# Substitutions in an antibody against a RelE/ParE family toxin

The surface this antibody Fv covers is mostly helical, with hydrophobic side chains flanked by charged and polar ones. It belongs to a type II toxin-antitoxin system RelE/ParE family toxin from Hyphomicrobiales. All structures and binding effects here are computed, not measured.

Target: MKHRLTPKADTDIAGILRSTRKMFGPQQVLAYAKIISDGIDMVASDPNRVNCRVQDDVGAGVKSFHLEHVSARKGSASHQLFFVLKPDEDGQEEVVILSVLHDRMTPRRRLARVLRDEEVELPTASDPRR

Starting antibody: VH: QVQLTESGPGLVAPSQSLSITCTVSGFLLSSPFDHWVRQPPGKGLEWLVVIFNKSFNLYNSALKSRLSISKDNSKSQVFLKMNSLQTDDTAMYYCARAESFAYWGQGTTLTVSS VL: DIELTQSPATLSVTPGDSVSLSCRASQSVSNNLHWYQQKSHESPRLLIKYASTLESGIPSRFSGSGSGTDFTLSINSVETEDFGMYFCQQDVLSPITFGGGTKLEIK

A model of the two together, with the target as the first chain:
């Protein structure tokens, strides 16, 4: 399945990798970039896999994938992918990576803007625009 | 099958700029690592840059001031620009894909000569 | 930068000989060391990844060993198609670096 990253997801990944360089040195940058890339590919290959969790309290159709499942080793990563399925310009479904968030971040607050930009209905929205 | 094909200008004068394109074709065109590597005639391999997504690039620090990388996922293309070319930039330029360089293009020759 | 020093620079052998090529890193690369073959006028070809894992489609006469700073590529019973250049490469630190190469040539 095709995928794309939102501007927020791109910025999140860049920030994570810059922080990785600062905290753990340049040797870990390539390794963690690989984990993120493999996680995106796993989600794109099967967005309904067991480890893709429904997150409807964040937004309609929102799912998450914890990057620790790339290696199947608990604690191997501290970030989650948040994504939705949307039609592309040709009407084919694509995976949209909304954001990459640390475990300690609150997704509902952090995703509100990107969800609006992608026209995903929020759980508390009461006025759908038509 | 994943295939990589480089295209470039071939011959360029000193002080000018290089633009080369890697076109990727194959089954999986999702966001892997894309690298540029060069090899001067009869010499070893020099890694130049990797791109991972549109927002993160990692350059060889010795060349960082002269290099720019970008990619266009809709066209399955990776672009390299190199400024202020000198004769010692004469080399074969390869694009390579994957963490351990499992996929290589055929290369494109750049000659920098007056 | 991590310097990779390959030795010998040239190795002359007869087909059927078994050989070992050395790669020494200036600091530990753990197992993040990979081996490539490059024949004249060709692109590099991945042989061994992560020090000892044989890439799919590579003949089993190739093997890799080592960790940390000292690595070996072994070719059991060299065949005529094996002559060419061999490079090691590390990707533990930026910049990614290659060794200077070992030329395997016919005696």
């Amino acid at each position: 399945m095709k995928h794309r990253l939102t501007p927020k997801a791109d910025t999140d990944i860049a920030g994570i990798l810059r922080s990785t360089r600062k905290m753990f040195g340049p040797q870990q940058v390539l390794a963690y970039a690989k984990i993120i890339s493999d996680g995106i590919d796993m989600v794109a290959s099967d967005p309904n896999r067991v480890n893709c969790r429904v997150q409807d309290d964040v937004g309609a159709g929102v799912k998450s994938f914890h990057l620790e499942h790339v290696s199947a080793r608990k604690g191997s990563a501290s970030h989650q992918l948040f994504f939705v399925l949307k039609p592309d310009e040709d009407g084919q479904e694509e995976v949209v990576i909304l954001s990459v968030l640390h475990d300690r971040m609150t997704p509902r607050r952090r995703l509100a803007r990107v969800l609006r930009d992608e026209e995903v209905e929020l759980p508390t929205a009461s006025d759908p625009r038509r | 099958q994943v295939q990589l094909t480089e295209s470039g200008p071939g011959l360029v004068a000193p002080s000018q700029s290089l633009s080369i394109t890697c076109t990727v074709s194959g089954f999986l065109l999702s966001s892997p690592f894309d690298h540029w590597v060069r090899q001067p005639p009869g010499k070893g391999l020099e890694w130049l840059v990797v791109i991972f997504n549109k927002s993160f690039n990692l350059y060889n620090s010795a060349l960082k001031s002269r290099l720019s990388i970008s990619k266009d996922n809709s066209k399955s293309q990776v672009f390299l620009k190199m400024n202020s070319l000198q004769t010692d930039d004469t080399a074969m330029y390869y694009c390579a894909r994957a963490e351990s360089f499992a996929y290589w293009g055929q290369g494109t020759t750049l000659t920098v000569s007056s | 930068d991590i310097e990779l020093t390959q030795s010998p620079a040239t190795l002359s052998v007869t087909p059927g000989d078994s050989v070992s090529l050395s790669c020494r890193a200036s600091q530990s690369v753990s197992n993040n060391l990979h081996w490539y073959q490059q024949k004249s006028h060709e692109s590099p070809r991945l042989l061994i990844k992560y020090a000892s894992t044989l890439e799919s489609g590579i003949p089993s006469r190739f093997s890799g060993s080592g960790s940390g700073t000292d690595f070996t590529l072994s070719i059991n019973s060299v065949e005529t198609e094996d002559f060419g250049m061999y490079f090691c490469q590390q990707d533990v630190l930026s910049p990614i670096t290659f060794g200077g190469g070992t030329k395997l040539e016919i005696k």

H: and L: mark the antibody's heavy and light chains, each numbered sequentially; unprefixed residues belong to the target. Each design is compared with the baseline, the best design so far, initially the starting antibody.

## H:S31N, H:F52Q and L:L93G

Q: What do H:S31N, H:F52Q and L:L93G do together?

A: They are expected to reduce affinity. Originally, H:S31 grazes the target, H:F52 in CDR-H2 rests against I13, L17, A33 and I36, and L:L93 meets Q27. The variant has no reliable pose, but losing two hydrophobic side chains is a plausible cause.

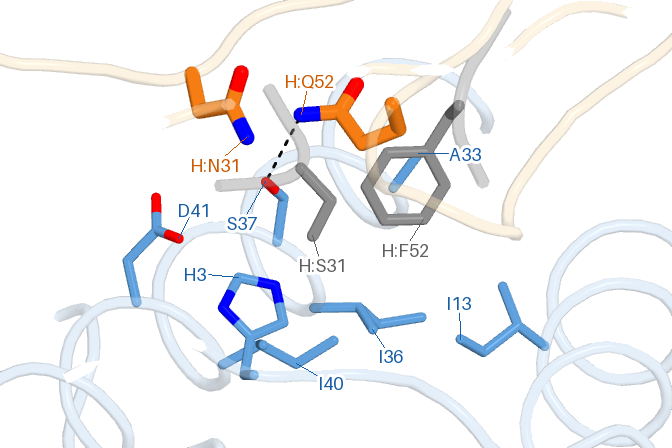
H:F52Q and H:S31N near I13, I36 and S37, with old side chains gray, new ones orange and target residues blue. Throughout, dashed lines are the polar contacts of just the one model drawn; some don't hold up in repeat predictions, and the text doesn't count them.

## L:V92K

Q: How does L:V92K fare?

A: It is expected to reduce affinity. The CDR-L3 valine only brushes Q27, and the lysine variant cannot be placed confidently, so contacts offer no explanation.

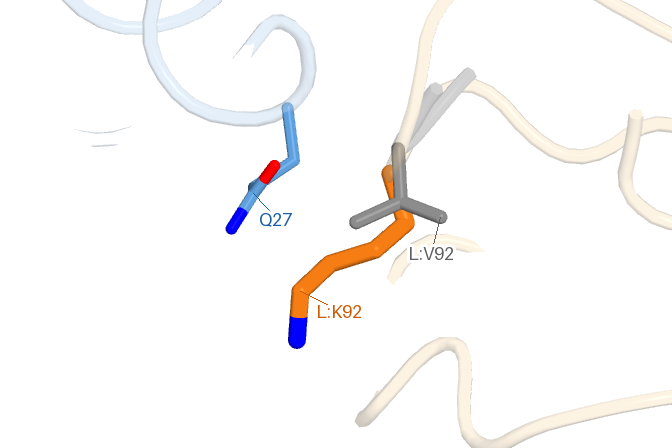
L:V92K near Q27, overlaid on the earlier pose.

## H:S31Q, H:L58Y and L:L93Y

Q: What follows from H:S31Q, H:L58Y and L:L93Y?

A: Predicted affinity falls. H:L58 lies against L30 and L:L93 against Q27 in the baseline. All three replacements are bulkier and may crowd the interface, though the new pose is too uncertain to tell.

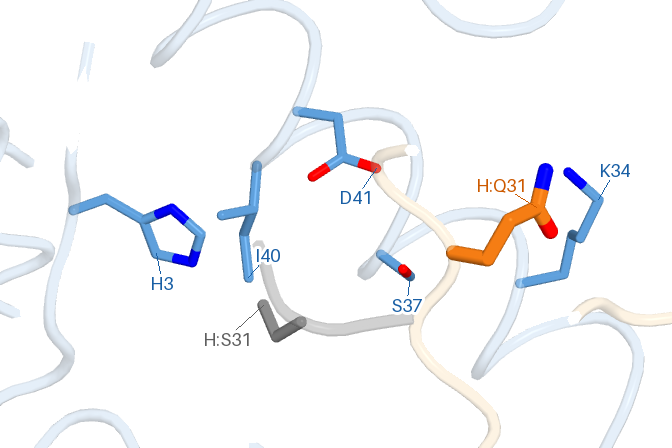
H:S31Q near S37 and D41, overlaid on the earlier pose.

## H:S31D

Q: What about H:S31D alone?

A: This substitution is expected to reduce affinity, and no dependable pose emerges. The CDR-H1 serine skims target H3, S37 and D41. Aspartate could repel D41, although limited room would also fit the designs carrying asparagine and glutamine.

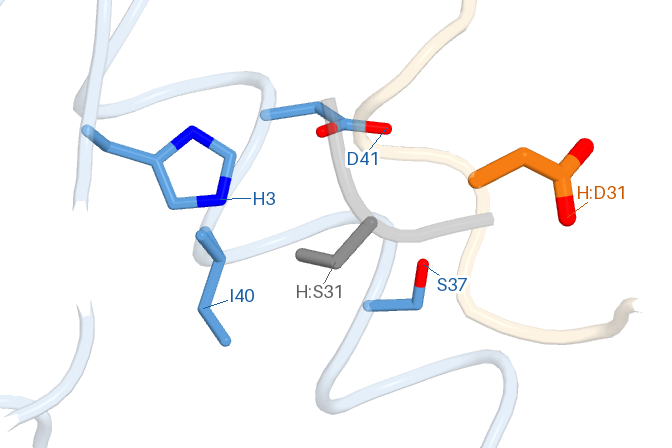
H:S31D near S37 and D41, overlaid on the earlier pose.

## H:N53D, H:K54R and H:F56W

Q: How does CDR-H2 respond to H:N53D, H:K54R and H:F56W?

A: Affinity is expected to drop. H:N53 and H:K54 start at the edge of D10, and H:F56 against L17 and V29. Added negative charge or a larger ring might fit poorly, but the variant's placement is unresolved.

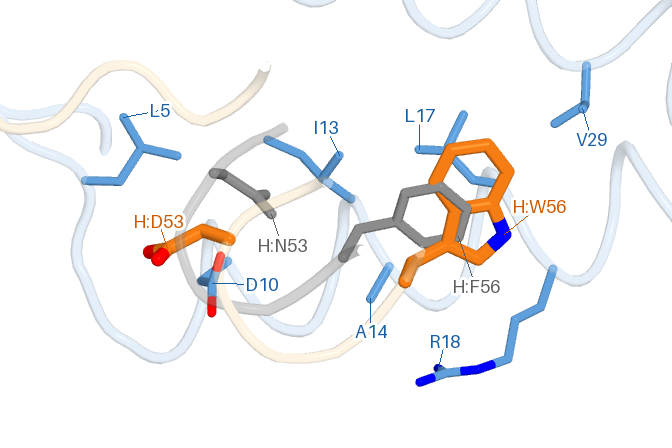
H:F56W and H:N53D near D10, L17 and V29.

## H:S55G

Q: What is the effect of H:S55G?

A: Predicted affinity stays about level. Serine's faint contacts with A14 and R18 disappear and the pose shifts: H:F33 reaches L17, H:K54 meets D10, and L:Y50 hydrogen-bonds to D38. These changes may offset one another. The baseline stands.

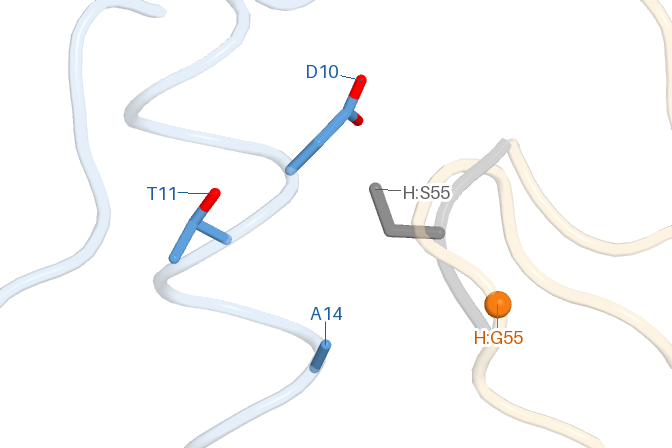
H:S55G near D10, T11 and A14.

## H:F33V, H:F52S and L:L93M

Q: Where do H:F33V, H:F52S and L:L93M lead?

A: Together they are expected to reduce affinity. They remove the ring against A33 and K34, the ring against I13, L17, A33 and I36, and the leucine beside Q27. No trustworthy pose results; lost aromatic packing is a likely contributor.

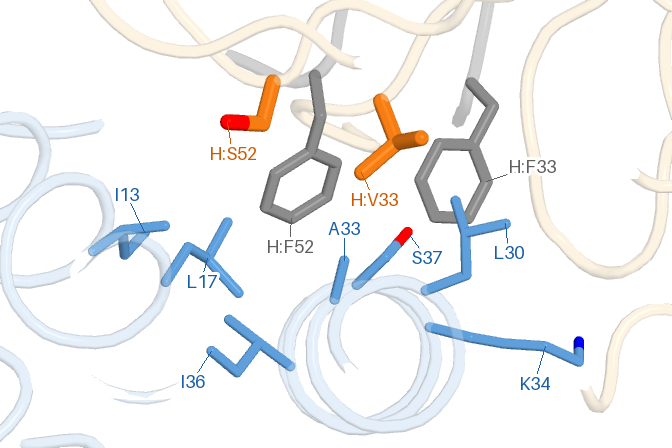
H:F52S and H:F33V near I13, A33 and K34.

## H:P32L, H:F33W and H:E99Q

Q: What happens with H:P32L, H:F33W and H:E99Q?

A: They are expected to enhance affinity greatly, and this design becomes the baseline. H:L32 settles against S37, which proline only grazed. H:W33 keeps A33 and K34, extends to L30 and S37, and hydrogen-bonds to S37. In CDR-H3, H:Q99 fits against K34 more closely than glutamate did.

Elsewhere, H:K54 forms a salt bridge with D10, and L:N32 hydrogen-bonds to K34. Fuller coverage of the helix probably helps, but no single substitution can take the credit.

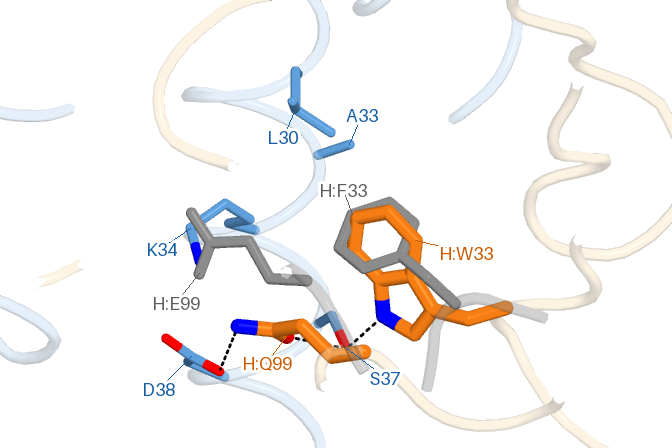
H:F33W and H:E99Q near L30, K34 and S37.

## H:W33R

Q: What does H:W33R change?

A: It is expected to reduce affinity sharply. Arginine merely brushes L30 and K34, giving up tryptophan's packing and hydrogen bond. H:F56 gains A14, but H:F52 leaves I13 and S37, and the D10 salt bridge breaks. This site appears to want a broad, flat ring.

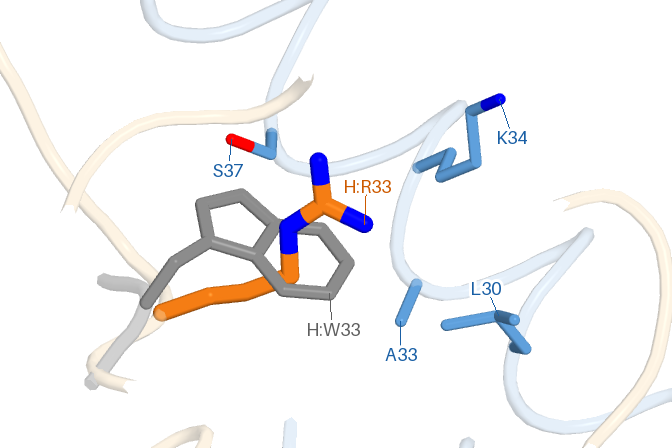
H:W33R near L30, A33, K34 and S37.

## H:S55F, H:F56I and H:L58R

Q: How do H:S55F, H:F56I and H:L58R perform?

A: A large loss of affinity is predicted, with no reliable pose. In the baseline, H:S55 grazes A14, H:F56 covers L17, R18, R21 and V29, and H:L58 meets L30. Removing that ring and putting charge beside L30 may both be costly.

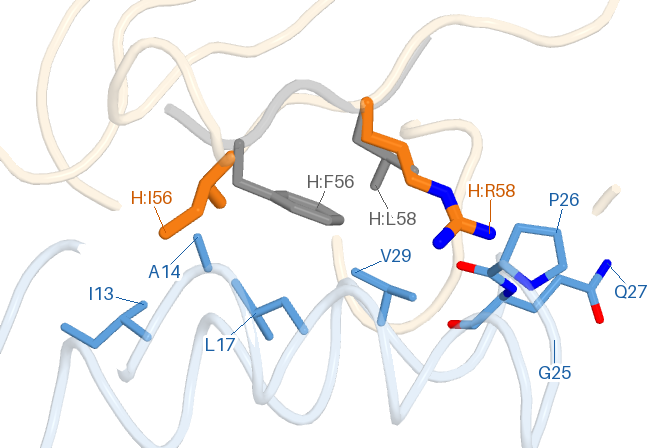
H:F56I and H:L58R near L17 and V29, overlaid on the earlier pose.

## H:S55A

Q: What comes of H:S55A?

A: Expected affinity hardly moves, and the baseline stays. Alanine touches A14 lightly, as serine does, and also R18, while L:L93 loses Q27. As with glycine, the missing hydroxyl seems to cost little here.

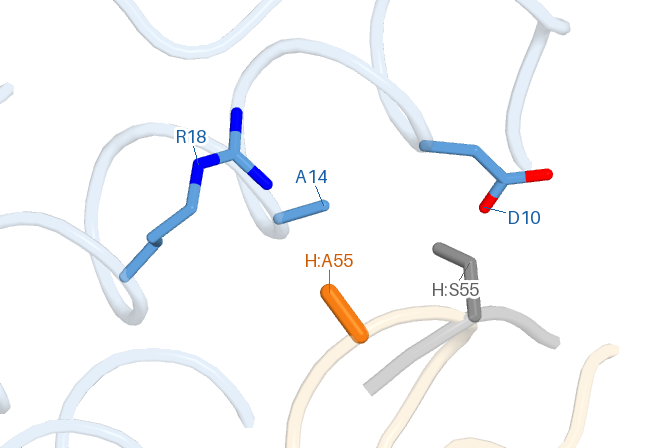
H:S55A near D10, A14 and R18.

## H:L28S

Q: What does H:L28S do in CDR-H1?

A: It is expected to enhance affinity, making this design the new baseline. Neither leucine nor serine holds a lasting target contact, so the effect seems indirect, perhaps through loop shape. H:L32 and H:N53 now reach target L5, and H:K54 trades its D10 salt bridge for a backbone hydrogen bond.

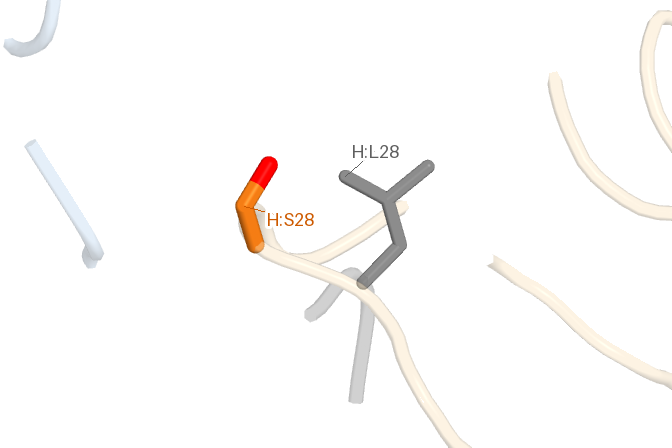
H:L28S, with the old binder overlaid on the new pose and no target residue close enough to draw.

## H:K54N, H:A102D and L:S94A

Q: What results from H:K54N, H:A102D and L:S94A?

A: They are expected to reduce affinity substantially. H:N54 loses the bond to D10, heavy position 102 stays off the target, and L:A94 adds only glancing contacts with P26 and Q27. H:F52 leaves I13 and S37, and H:N53 leaves L5, suggesting that CDR-H2 is unseated.

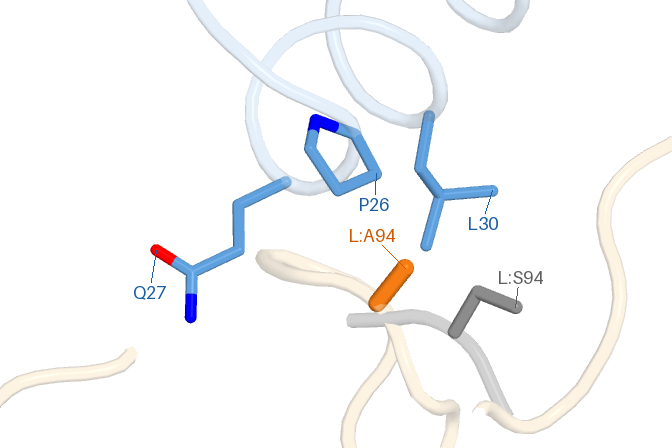
L:S94A near P26, Q27 and L30.

## H:K54R, H:S55D and L:D91P

Q: What about H:K54R, H:S55D and L:D91P?

A: Predicted affinity falls steeply. Heavy positions 54 and 55 both lose hydrogen bonds to D10, which aspartate may repel, though the backbone bond to R18 survives. L:P91 skims L30 as before. H:N53 switches to D10's backbone and H:N57 bonds to R21, but H:N53 loses L5 and H:F52 loses S37.

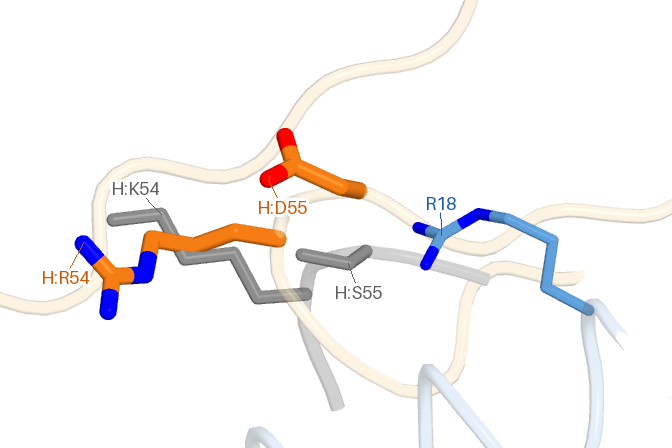
H:S55D and H:K54R near R18, with the old binder overlaid on the new pose.

## H:S28T, H:F56Y and L:D91E

Q: How do H:S28T, H:F56Y and L:D91E compare?

A: They are expected to leave affinity about unchanged, so the baseline holds. Tyrosine keeps phenylalanine's contacts with A14, L17, R18 and V29, H:T28 just reaches target H3, and L:E91 still skims L30. These conservative replacements seem tolerated together.

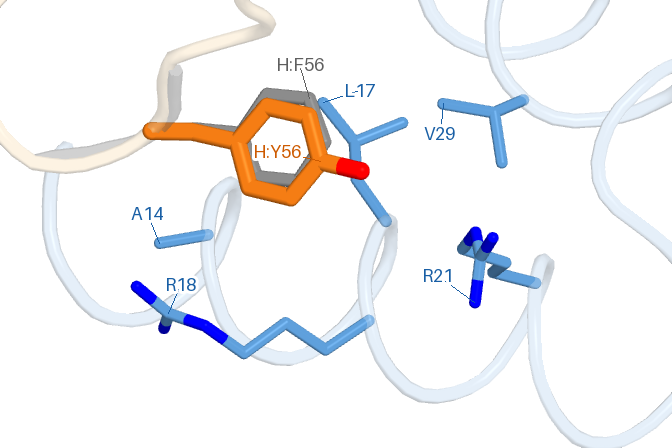
H:F56Y near A14, L17, R18 and V29.

## H:S30T, H:K54V and H:F56Y

Q: What is the outcome of H:S30T, H:K54V and H:F56Y?

A: The combination is expected to reduce affinity. H:Y56 again preserves the ring's contacts, and H:T30 newly grazes target H3. H:V54 replaces the D10 hydrogen bond with packing against D10, I13 and A14. H:L32 swaps L5 for I36, while H:F52 loses I13 and S37, so valine may be displacing a neighbor.

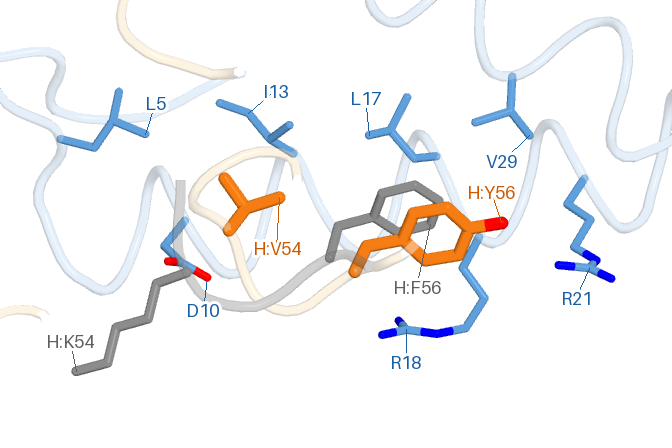
H:F56Y and H:K54V near D10, I13 and L17.

## L:V92K

Q: How does L:V92K fare on the current baseline?

A: Once again, it is expected to reduce affinity. Valine and lysine both touch Q27 and L30 only lightly, leaving the loss unexplained.

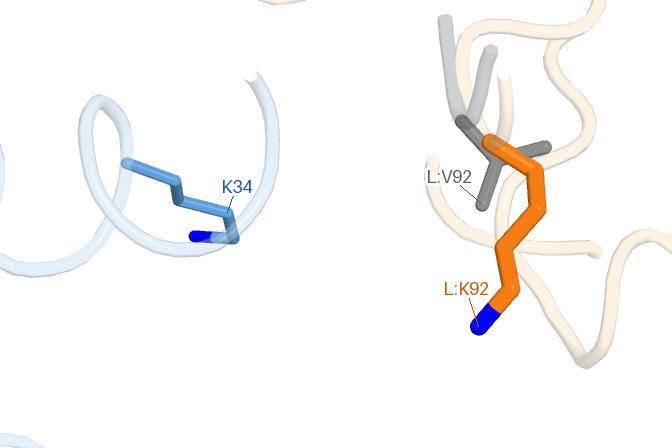
L:V92K near K34.

## What the predictions favor

The best design carries H:L28S, H:P32L, H:F33W and H:E99Q. Its modelled interface is confident, and its expected affinity is far above the starting antibody's.

Final antibody: VH: QVQLTESGPGLVAPSQSLSITCTVSGFSLSSLWDHWVRQPPGKGLEWLVVIFNKSFNLYNSALKSRLSISKDNSKSQVFLKMNSLQTDDTAMYYCARAQSFAYWGQGTTLTVSS VL: DIELTQSPATLSVTPGDSVSLSCRASQSVSNNLHWYQQKSHESPRLLIKYASTLESGIPSRFSGSGSGTDFTLSINSVETEDFGMYFCQQDVLSPITFGGGTKLEIK

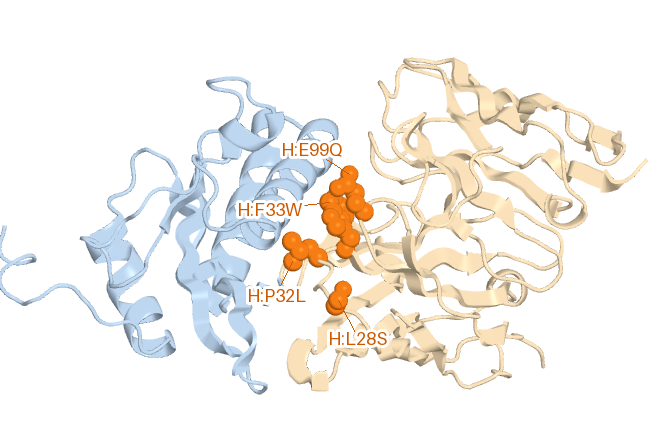
The final complex, with the target pale blue, the binder pale orange and changed side chains as orange spheres.

The predictions favor an aromatic core: H:W33 across L30, A33, K34 and S37, H:F52 against I13, A33 and S37, and phenylalanine or tyrosine at heavy position 56 over L17 and V29. Around it, the leucines H:L32, H:L58 and L:L93 supply packing, and neutral H:Q99 meets K34. H:N53, H:K54 and H:S55 hydrogen-bond to D10, and small, polar H:S28 seems to help indirectly.

The clearest things to avoid are arginine at heavy position 33, aspartate at heavy position 31 and lysine at light position 92, each unfavorable alone. Evidence from combined substitutions also argues against removing the core's rings, replacing H:K54 or placing acidic side chains beside D10.